The target is the HMA domain-containing protein from Arenimonas: MEYEVNIAGVAADLGAINEALCAADPAAVADLDPFSPVLRVSAAVTTGELLGLLHETGCEVAPHAVRTRPSTCCGGCGG

The starting antibody Fv, with heavy (HC) and light (LC) chains each numbered sequentially: VH: EVQLVQSGAEVKKPGSSVKVSCKASGGTLSGHIVSWVRQAPGQGLEWMGGIYPSRDETNYAQKFQGRVTITADESTSTAYMELSSLRSEDTAVYYCARISVGELFVTDSWGQGTLVTVSS VL: NFMLTQPHSVSESPGKTVTISCTRSSGNIGDDWNYWYQQRPGSAPTTVIYRNSNRFSGVPDRFSGSIDSSSNSASLTISGLKTEDEADYYCQSNDISTRGEVFGGGTKLTVL

In silico complex, binder last:
């Protein structure tokens, strides 16, 4: 799953977030968009699990701050 | 403490190009944006673009798209802004600023500014 | 895309309080972080406020930043005005939609 998390107005510790995500999914990665307050997350977790992991690290975003994106380019997506 | 040291003032003819350097002394560009902002005489601050050297990602203001090129060399901790097809209205002081991405976009240093004068 | 509008100038007497407004034309002021910079004549800008309300290192606590959703604006408030506060002040927002920076037009503060 690919997520975009708006972190404007909250604390975020990227090191702690990546550690928590890797404990749940060893292939997970989170990084800030270099030009906006958007955290980009690639991880095999549900939205609820993501919120829980973020909150454990002190990144207390509301559910509406999280958007899901399709994890792949859908240019040939067959039904 | 990081200091951003910019190259010296330049006088250019219309139609030429200018390349301004911005060196981070006492620090690094790793994990930071270098943003470029200009100020024409008696005018406000105008964003031109920025670079995140760690991923070689750039973003340019629409007004300068096609005329501005921003690059960086992490090994020398130096960013560059090149503006082409210069006109008299490009006369301005050009500033670089360093933005810490890991501290959630804190502008922690400004360069001293580089005056570029475009005259015939 | 949005614009940030500041008053062209403000003035106030030493010891008093001034508030400089920064009104966002579209979208919500809270959707992006907001910043304030001070520029004294002949000098480079310096960071005063980052992420809406945090004072940069070395900035006196008489400087404060805030946002207001109802007026869609950011504000810089300077209490106990001193003559050295005389400068131009710029607000700036990140613009999440363009991934760029947007500056206000600047406010000249005169301390009389």
């Amino acid at each position: 799953m690919e997520y975009e998390v708006n972190i404007a107005g909250v604390a975020a510790d990227l090191g702690a977030i990546n550690e928590a995500l890797c404990a749940a999914d060893p292939a997970a990665v989170a990084d800030l968009d270099p030009f906006s307050p958007v955290l980009r997350v690639s991880a095999a977790v549900t939205t609820g699990e993501l919120l829980g992991l973020l909150h454990e690290t002190g990144c207390e975003v509301a559910p509406h701050a999280v958007r899901t994106r399709p994890s792949t380019c859908c240019g040939g997506c067959g039904g | 403490e990081v200091q951003l040291v910019q190259s010296g003032a330049e006088v250019k003819k219309p139609g030429s190009s200018v390349k301004v350097s911005c060196k981070a002394s006492g620090g690094t560009l790793s994990g930071h944006i270098v943003s470029w902002v200009r100020q024409a005489p008696g005018q406000g601050l105008e964003w031109m673009g920025g670079i995140y050297p760690s991923r070689d990602e750039t973003n340019y203001a629409q007004k300068f798209q096609g005329r501005v090129t921003i690059t960086a060399d992490e090994s020398t901790s130096t960013a560059y802004m090149e503006l082409s097809s210069l006109r008299s209205e490009d006369t301005a002081v050009y500033y670089c600023a360093r933005i810490s991405v890991g501290e959630l976009f804190v502008t922690d240093s400004w360069g001293q500014g580089t005056l570029v004068t475009v005259s015939s | 895309n949005f614009m940030l509008t500041q008053p062209h100038s403000v003035s106030e007497s030493p010891g008093k309080t001034v508030t400089i407004s920064c009104t966002r034309s579209s979208g919500n002021i809270g959707d992006d972080w907001n910043y304030w910079y001070q520029q004294r004549p002949g000098s480079a800008p310096t960071t005063v406020i980052y992420r809406n309300s945090n004072r940069f290192s070395g900035v006196p606590d008489r400087f404060s930043g805030s946002i207001d959703s109802s007026s869609n604006s950011a504000s810089l408030t300077i209490s106990g005005l001193k003559t050295e506060d005389e400068a131009d002040y710029y607000c700036q927002s990140n613009d999440i939609s363009t991934r760029g920076e947007v500056f206000g037009g600047g406010t000249k503060l005169t301390v009389l």

Every structure and binding outcome here comes from computation rather than experiment.

The first mutant, HC I33V, improves predicted affinity for the target. In CDR-H1, isoleucine and valine both rest against target P34 and F35. The contacts do not explain the gain, though the shorter side chain may fit more easily against these rings. This mutant becomes the running best.

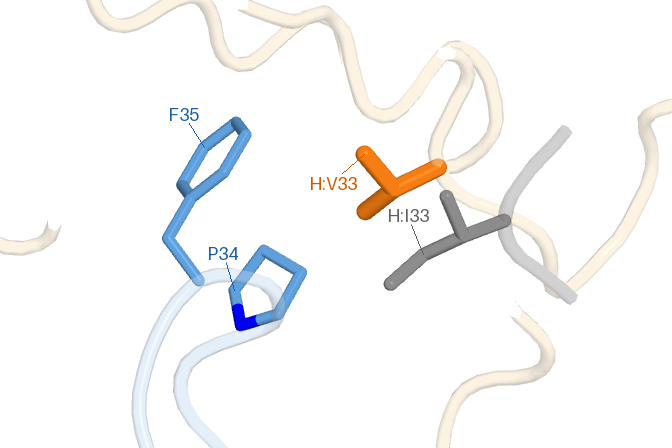
HC I33V, with the old side chain in gray, the new one in orange, and target P34 and F35 in blue. These views use one predicted model apiece and draw its polar contacts as dashes; a bond that most other predictions lack is treated as absent in the text.

Next to the running best, the HC G50L mutant is predicted to bind far worse. This CDR-H2 glycine only grazes target F35, and with leucine the complex cannot be modelled reliably. Glycine has no side chain, so a plausible inference is that leucine needs more room than the site offers. Glycine stays.

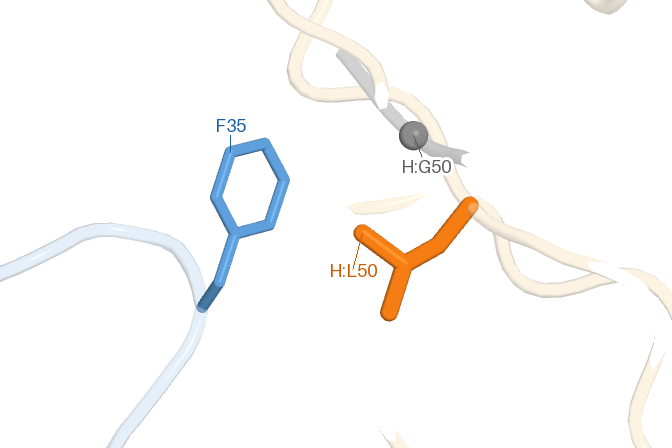
HC G50L beside target F35.

For LC R99S, the computed call is worse binding. The CDR-L3 arginine forms a salt bridge with target D33 and lies against F35, although it also sits near the target's positive R40. Serine hydrogen-bonds to D33 but supplies neither the charge nor the packing, and LC I96 loses target P37. These losses seem to outweigh a new contact between HC F105 and target S36, and arginine is kept.

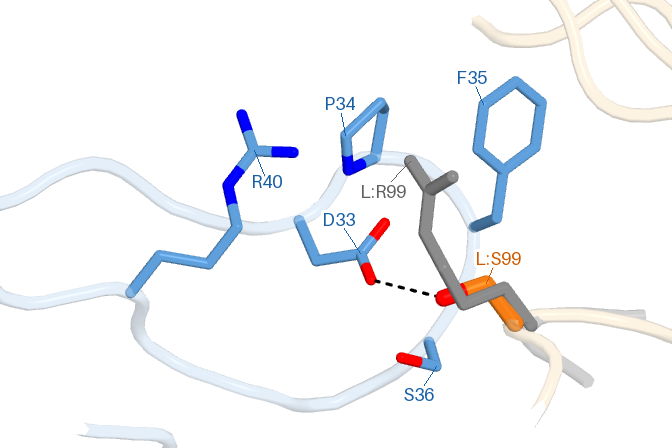
LC R99S with target D33, P34, F35, S36 and R40.

Now, when it comes to LC D32S, modelled binding gets better. Both residues at this CDR-L1 position merely brush target A8 and P37, so the contacts offer no clear reason. Perhaps a small neutral group is cheaper than a charge to place beside these nonpolar residues. Serine joins the running best.

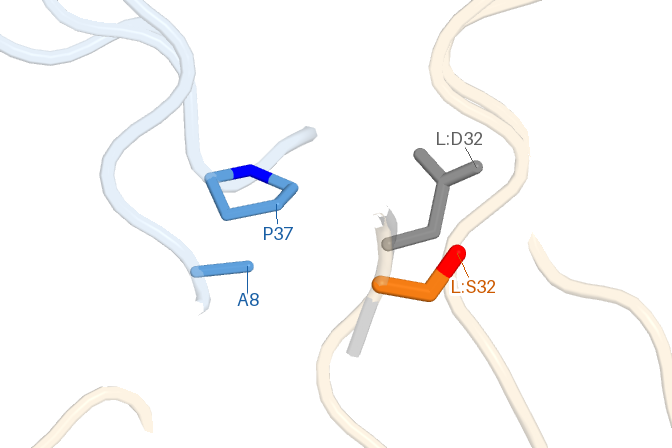
LC D32S near target A8 and P37.

HC E57D is expected to leave affinity essentially intact. In CDR-H2, glutamate touches target P34 and forms a salt bridge with R40. The shorter aspartate gives up both and meets target F35, while remaining near the negative D33. HC R55 also ceases to be close to the like-charged target R40, which may offset the lost bridge. The running best keeps glutamate.

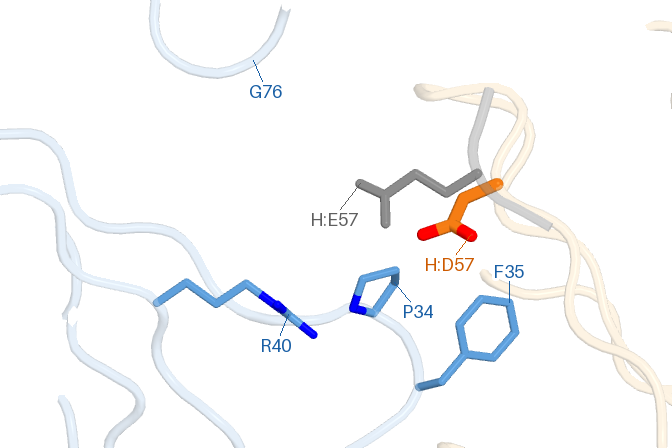
HC E57D with target P34, F35 and R40.

Note that LC W33Y leaves predicted affinity about as it is. Either aromatic side chain in CDR-L1 lies against target A8 and P37, and a hydrogen bond to the target backbone moves from A8 to G9. Tyrosine appears to do much the same job, and tryptophan is retained.

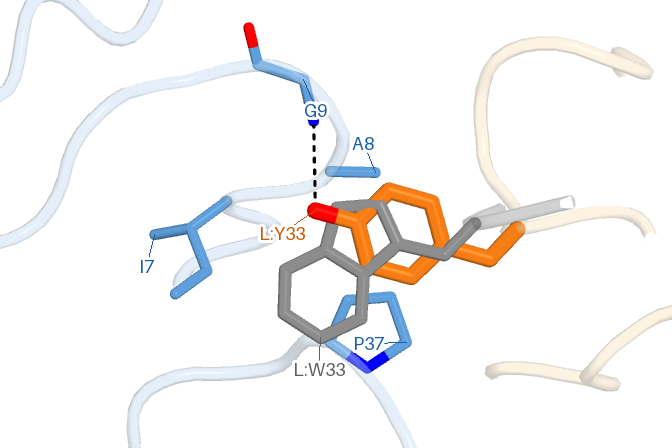
LC W33Y with target I7, A8, G9 and P37.

Compared with the running best, the HC I51L mutant binds about equally well in the model. This CDR-H2 residue has only glancing contact with target F35 before and after, so moving its branch point probably changes little at the interface. The substitution is not carried forward.

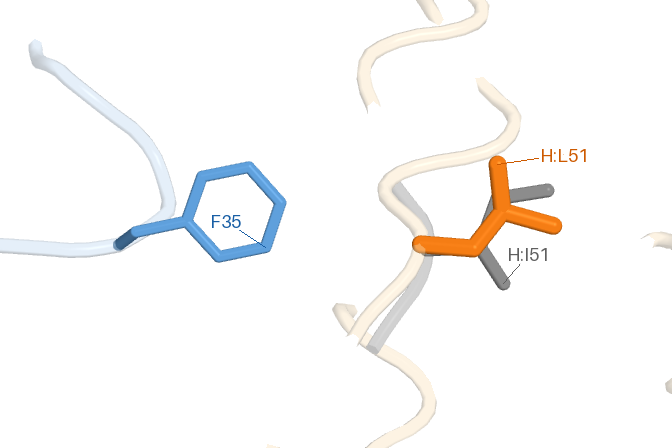
HC I51L near target F35.

For HC G50A, the prediction is better binding. Where glycine hardly reaches target F35, the alanine methyl group sits against the ring, and HC Y52, E57 and F105 gain contact with it too. HC E57 loses target P34 and its salt bridge with R40. The likely explanation is a small gap that holds a methyl group but not a leucine, and filling it seems worth more than the bridge. Alanine enters the running best.

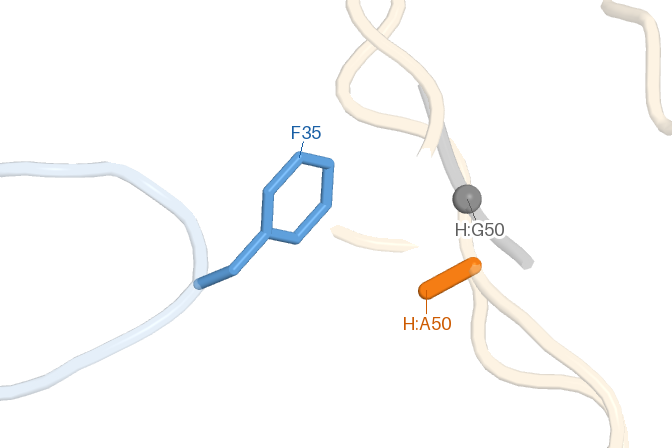
HC G50A beside target F35.

With LC W33M, predicted binding stays about where it was. In the running best, tryptophan covers target I7, A8, G9 and P37. Methionine keeps only A8 and P37, and HC F105 loses target F35. Taken with the tyrosine result, this suggests that nonpolar contact with A8 and P37 matters more than an aromatic ring. Tryptophan remains.

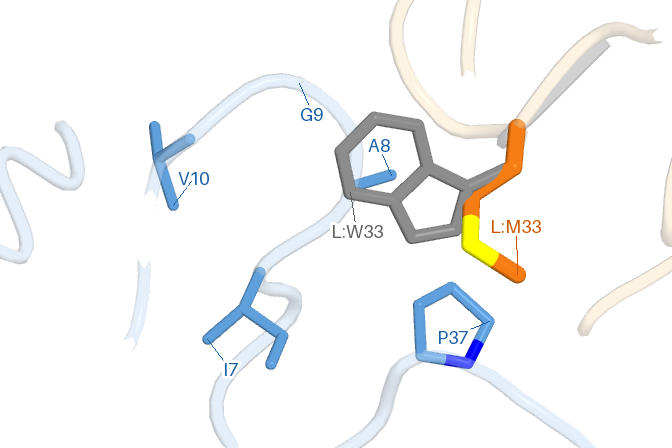
LC W33M with target I7, A8, G9, V10 and P37.

LC N94D is expected to have little effect on affinity. Asparagine and aspartate are nearly the same shape, and both lean on target P37 from CDR-L3. The added charge finds no partner, consistent with a contact that depends mainly on shape. The running best is unchanged.

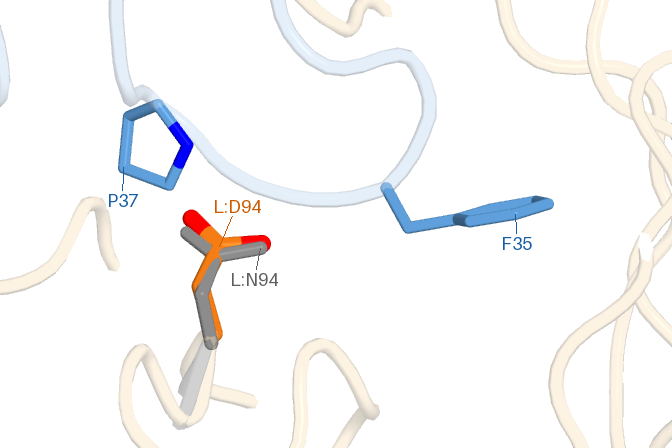
LC N94D with target F35 and P37.

HC V33W sharply weakens predicted affinity. Valine fits against target P34 and F35, whereas the tryptophan mutant yields no trustworthy placement from which to read contacts. The bulky indole probably cannot fit, which agrees with the preference for valine over isoleucine. Valine is kept.

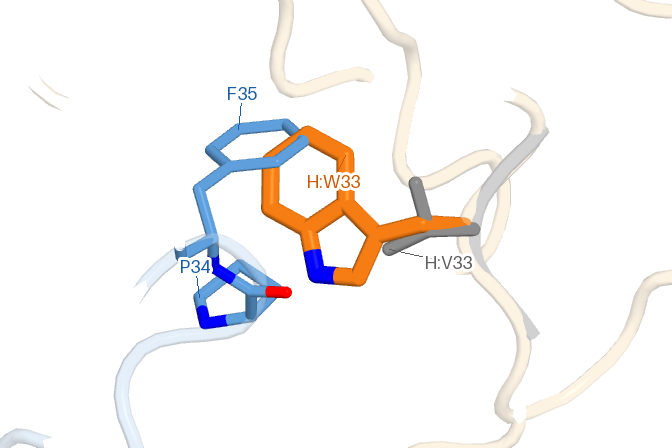
HC V33W laid onto the earlier design's pose, with target P34 and F35.

Against the running best, the HC F105L mutant is predicted to bind better. The CDR-H3 phenylalanine contacts target L32, P34, F35, S36 and P37, and leucine keeps only L32, P34 and S36. Elsewhere, LC I96 loses target V38, but HC L104 reaches the target's helical L14, while LC W33 gains target L32 and a hydrogen bond to the A8 backbone. A smaller hydrophobic residue may thus help by letting its neighbours settle. Leucine is carried forward.

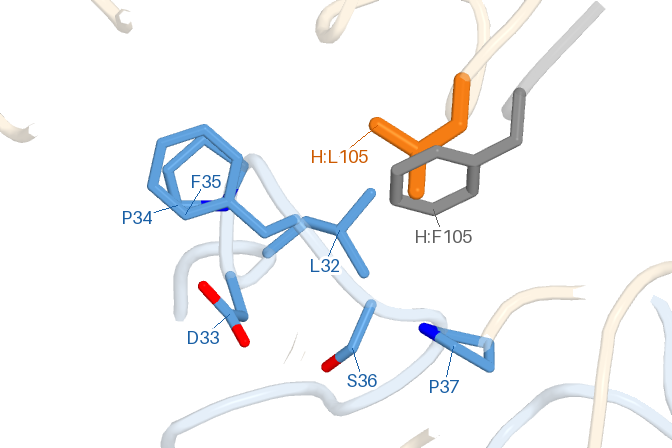
HC F105L with the target stretch from L32 to P37.

For HC A50Y, the computed call is far worse binding. Tyrosine still meets target F35, but HC V33 loses target P34 and F35, and HC Y52 also loses F35. New contacts do appear: HC R55 touches target D31, HC L105 touches F35, and LC N94 hydrogen-bonds to the F35 backbone. They apparently cannot repay what the large ring displaces, pointing to the same size limit as leucine at this position. Alanine stays.

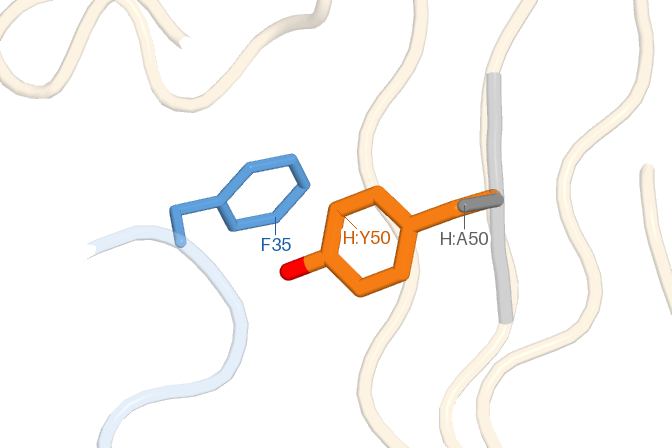
HC A50Y beside target F35, with the old binder laid onto the new pose.

When it comes to HC T58Y, modelled binding is about the same. Threonine and tyrosine both just skim target F35 from CDR-H2. The adjacent HC E57 regains target P34 and its salt bridge with R40, without evident benefit. Threonine is retained.

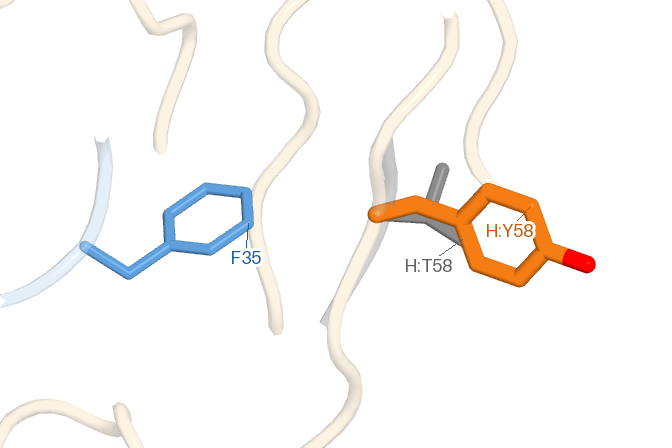
HC T58Y near target F35.

HC T58I is expected to leave affinity much as it is. Isoleucine likewise makes only marginal contact with target F35, and HC E57 recovers the same packing and salt bridge. This position seems too peripheral for its side chain to matter much, and threonine again stays.

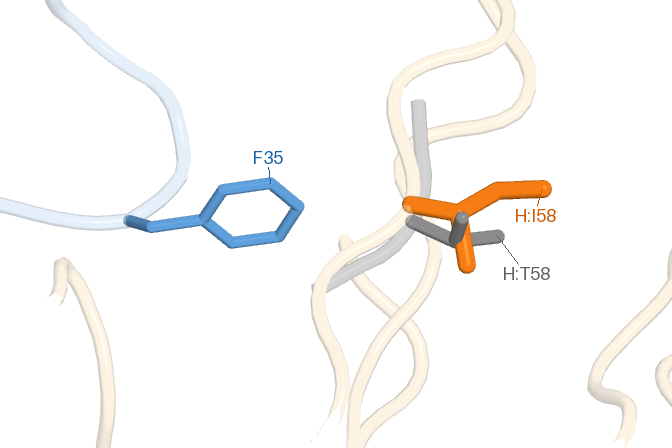
HC T58I near target F35.

The overall best design carries HC I33V, G50A and F105L together with LC D32S. Its interface is modelled with confidence, and it is predicted to bind far better than the start.

Its sequence: VH: EVQLVQSGAEVKKPGSSVKVSCKASGGTLSGHVVSWVRQAPGQGLEWMGAIYPSRDETNYAQKFQGRVTITADESTSTAYMELSSLRSEDTAVYYCARISVGELLVTDSWGQGTLVTVSS VL: NFMLTQPHSVSESPGKTVTISCTRSSGNIGDSWNYWYQQRPGSAPTTVIYRNSNRFSGVPDRFSGSIDSSSNSASLTISGLKTEDEADYYCQSNDISTRGEVFGGGTKLTVL

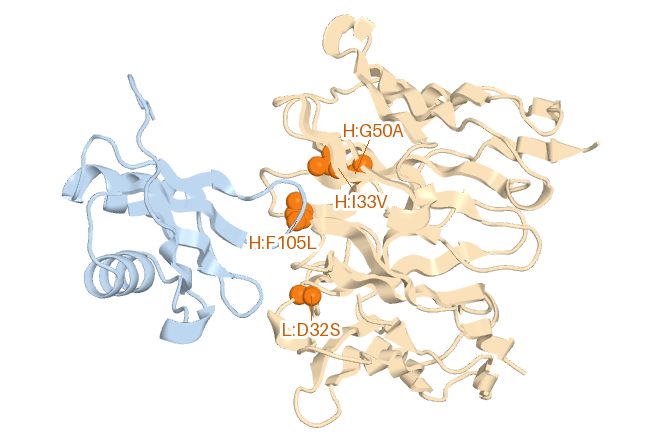
The whole final complex, with the target in pale blue, the binder in pale orange, and side chains that differ from the start as orange spheres.

The predictions favor a binder that fits closely around the target loop from D33 to P37, especially P34 and F35. That calls for modestly sized nonpolar side chains: valine at HC 33, alanine at HC 50 and leucine at HC 105, with HC Y52, N59 and V101 adding to the packing. They also favor arginine over serine at LC 99, where its long, positive side chain both pairs with target D33 and lies against F35.

Beside target A8 and P37, the models prefer neutral serine to aspartate at LC 32 and accept tryptophan, tyrosine or methionine at LC 33. The substitutions tried at HC 51, 57 and 58 and LC 94 make little predicted difference, and a salt bridge to target R40 appears dispensable. The things to avoid are giving up the arginine that faces target D33 and, above all, placing bulky side chains at HC 33 or HC 50, where the target's P34 and F35 seem to leave little room.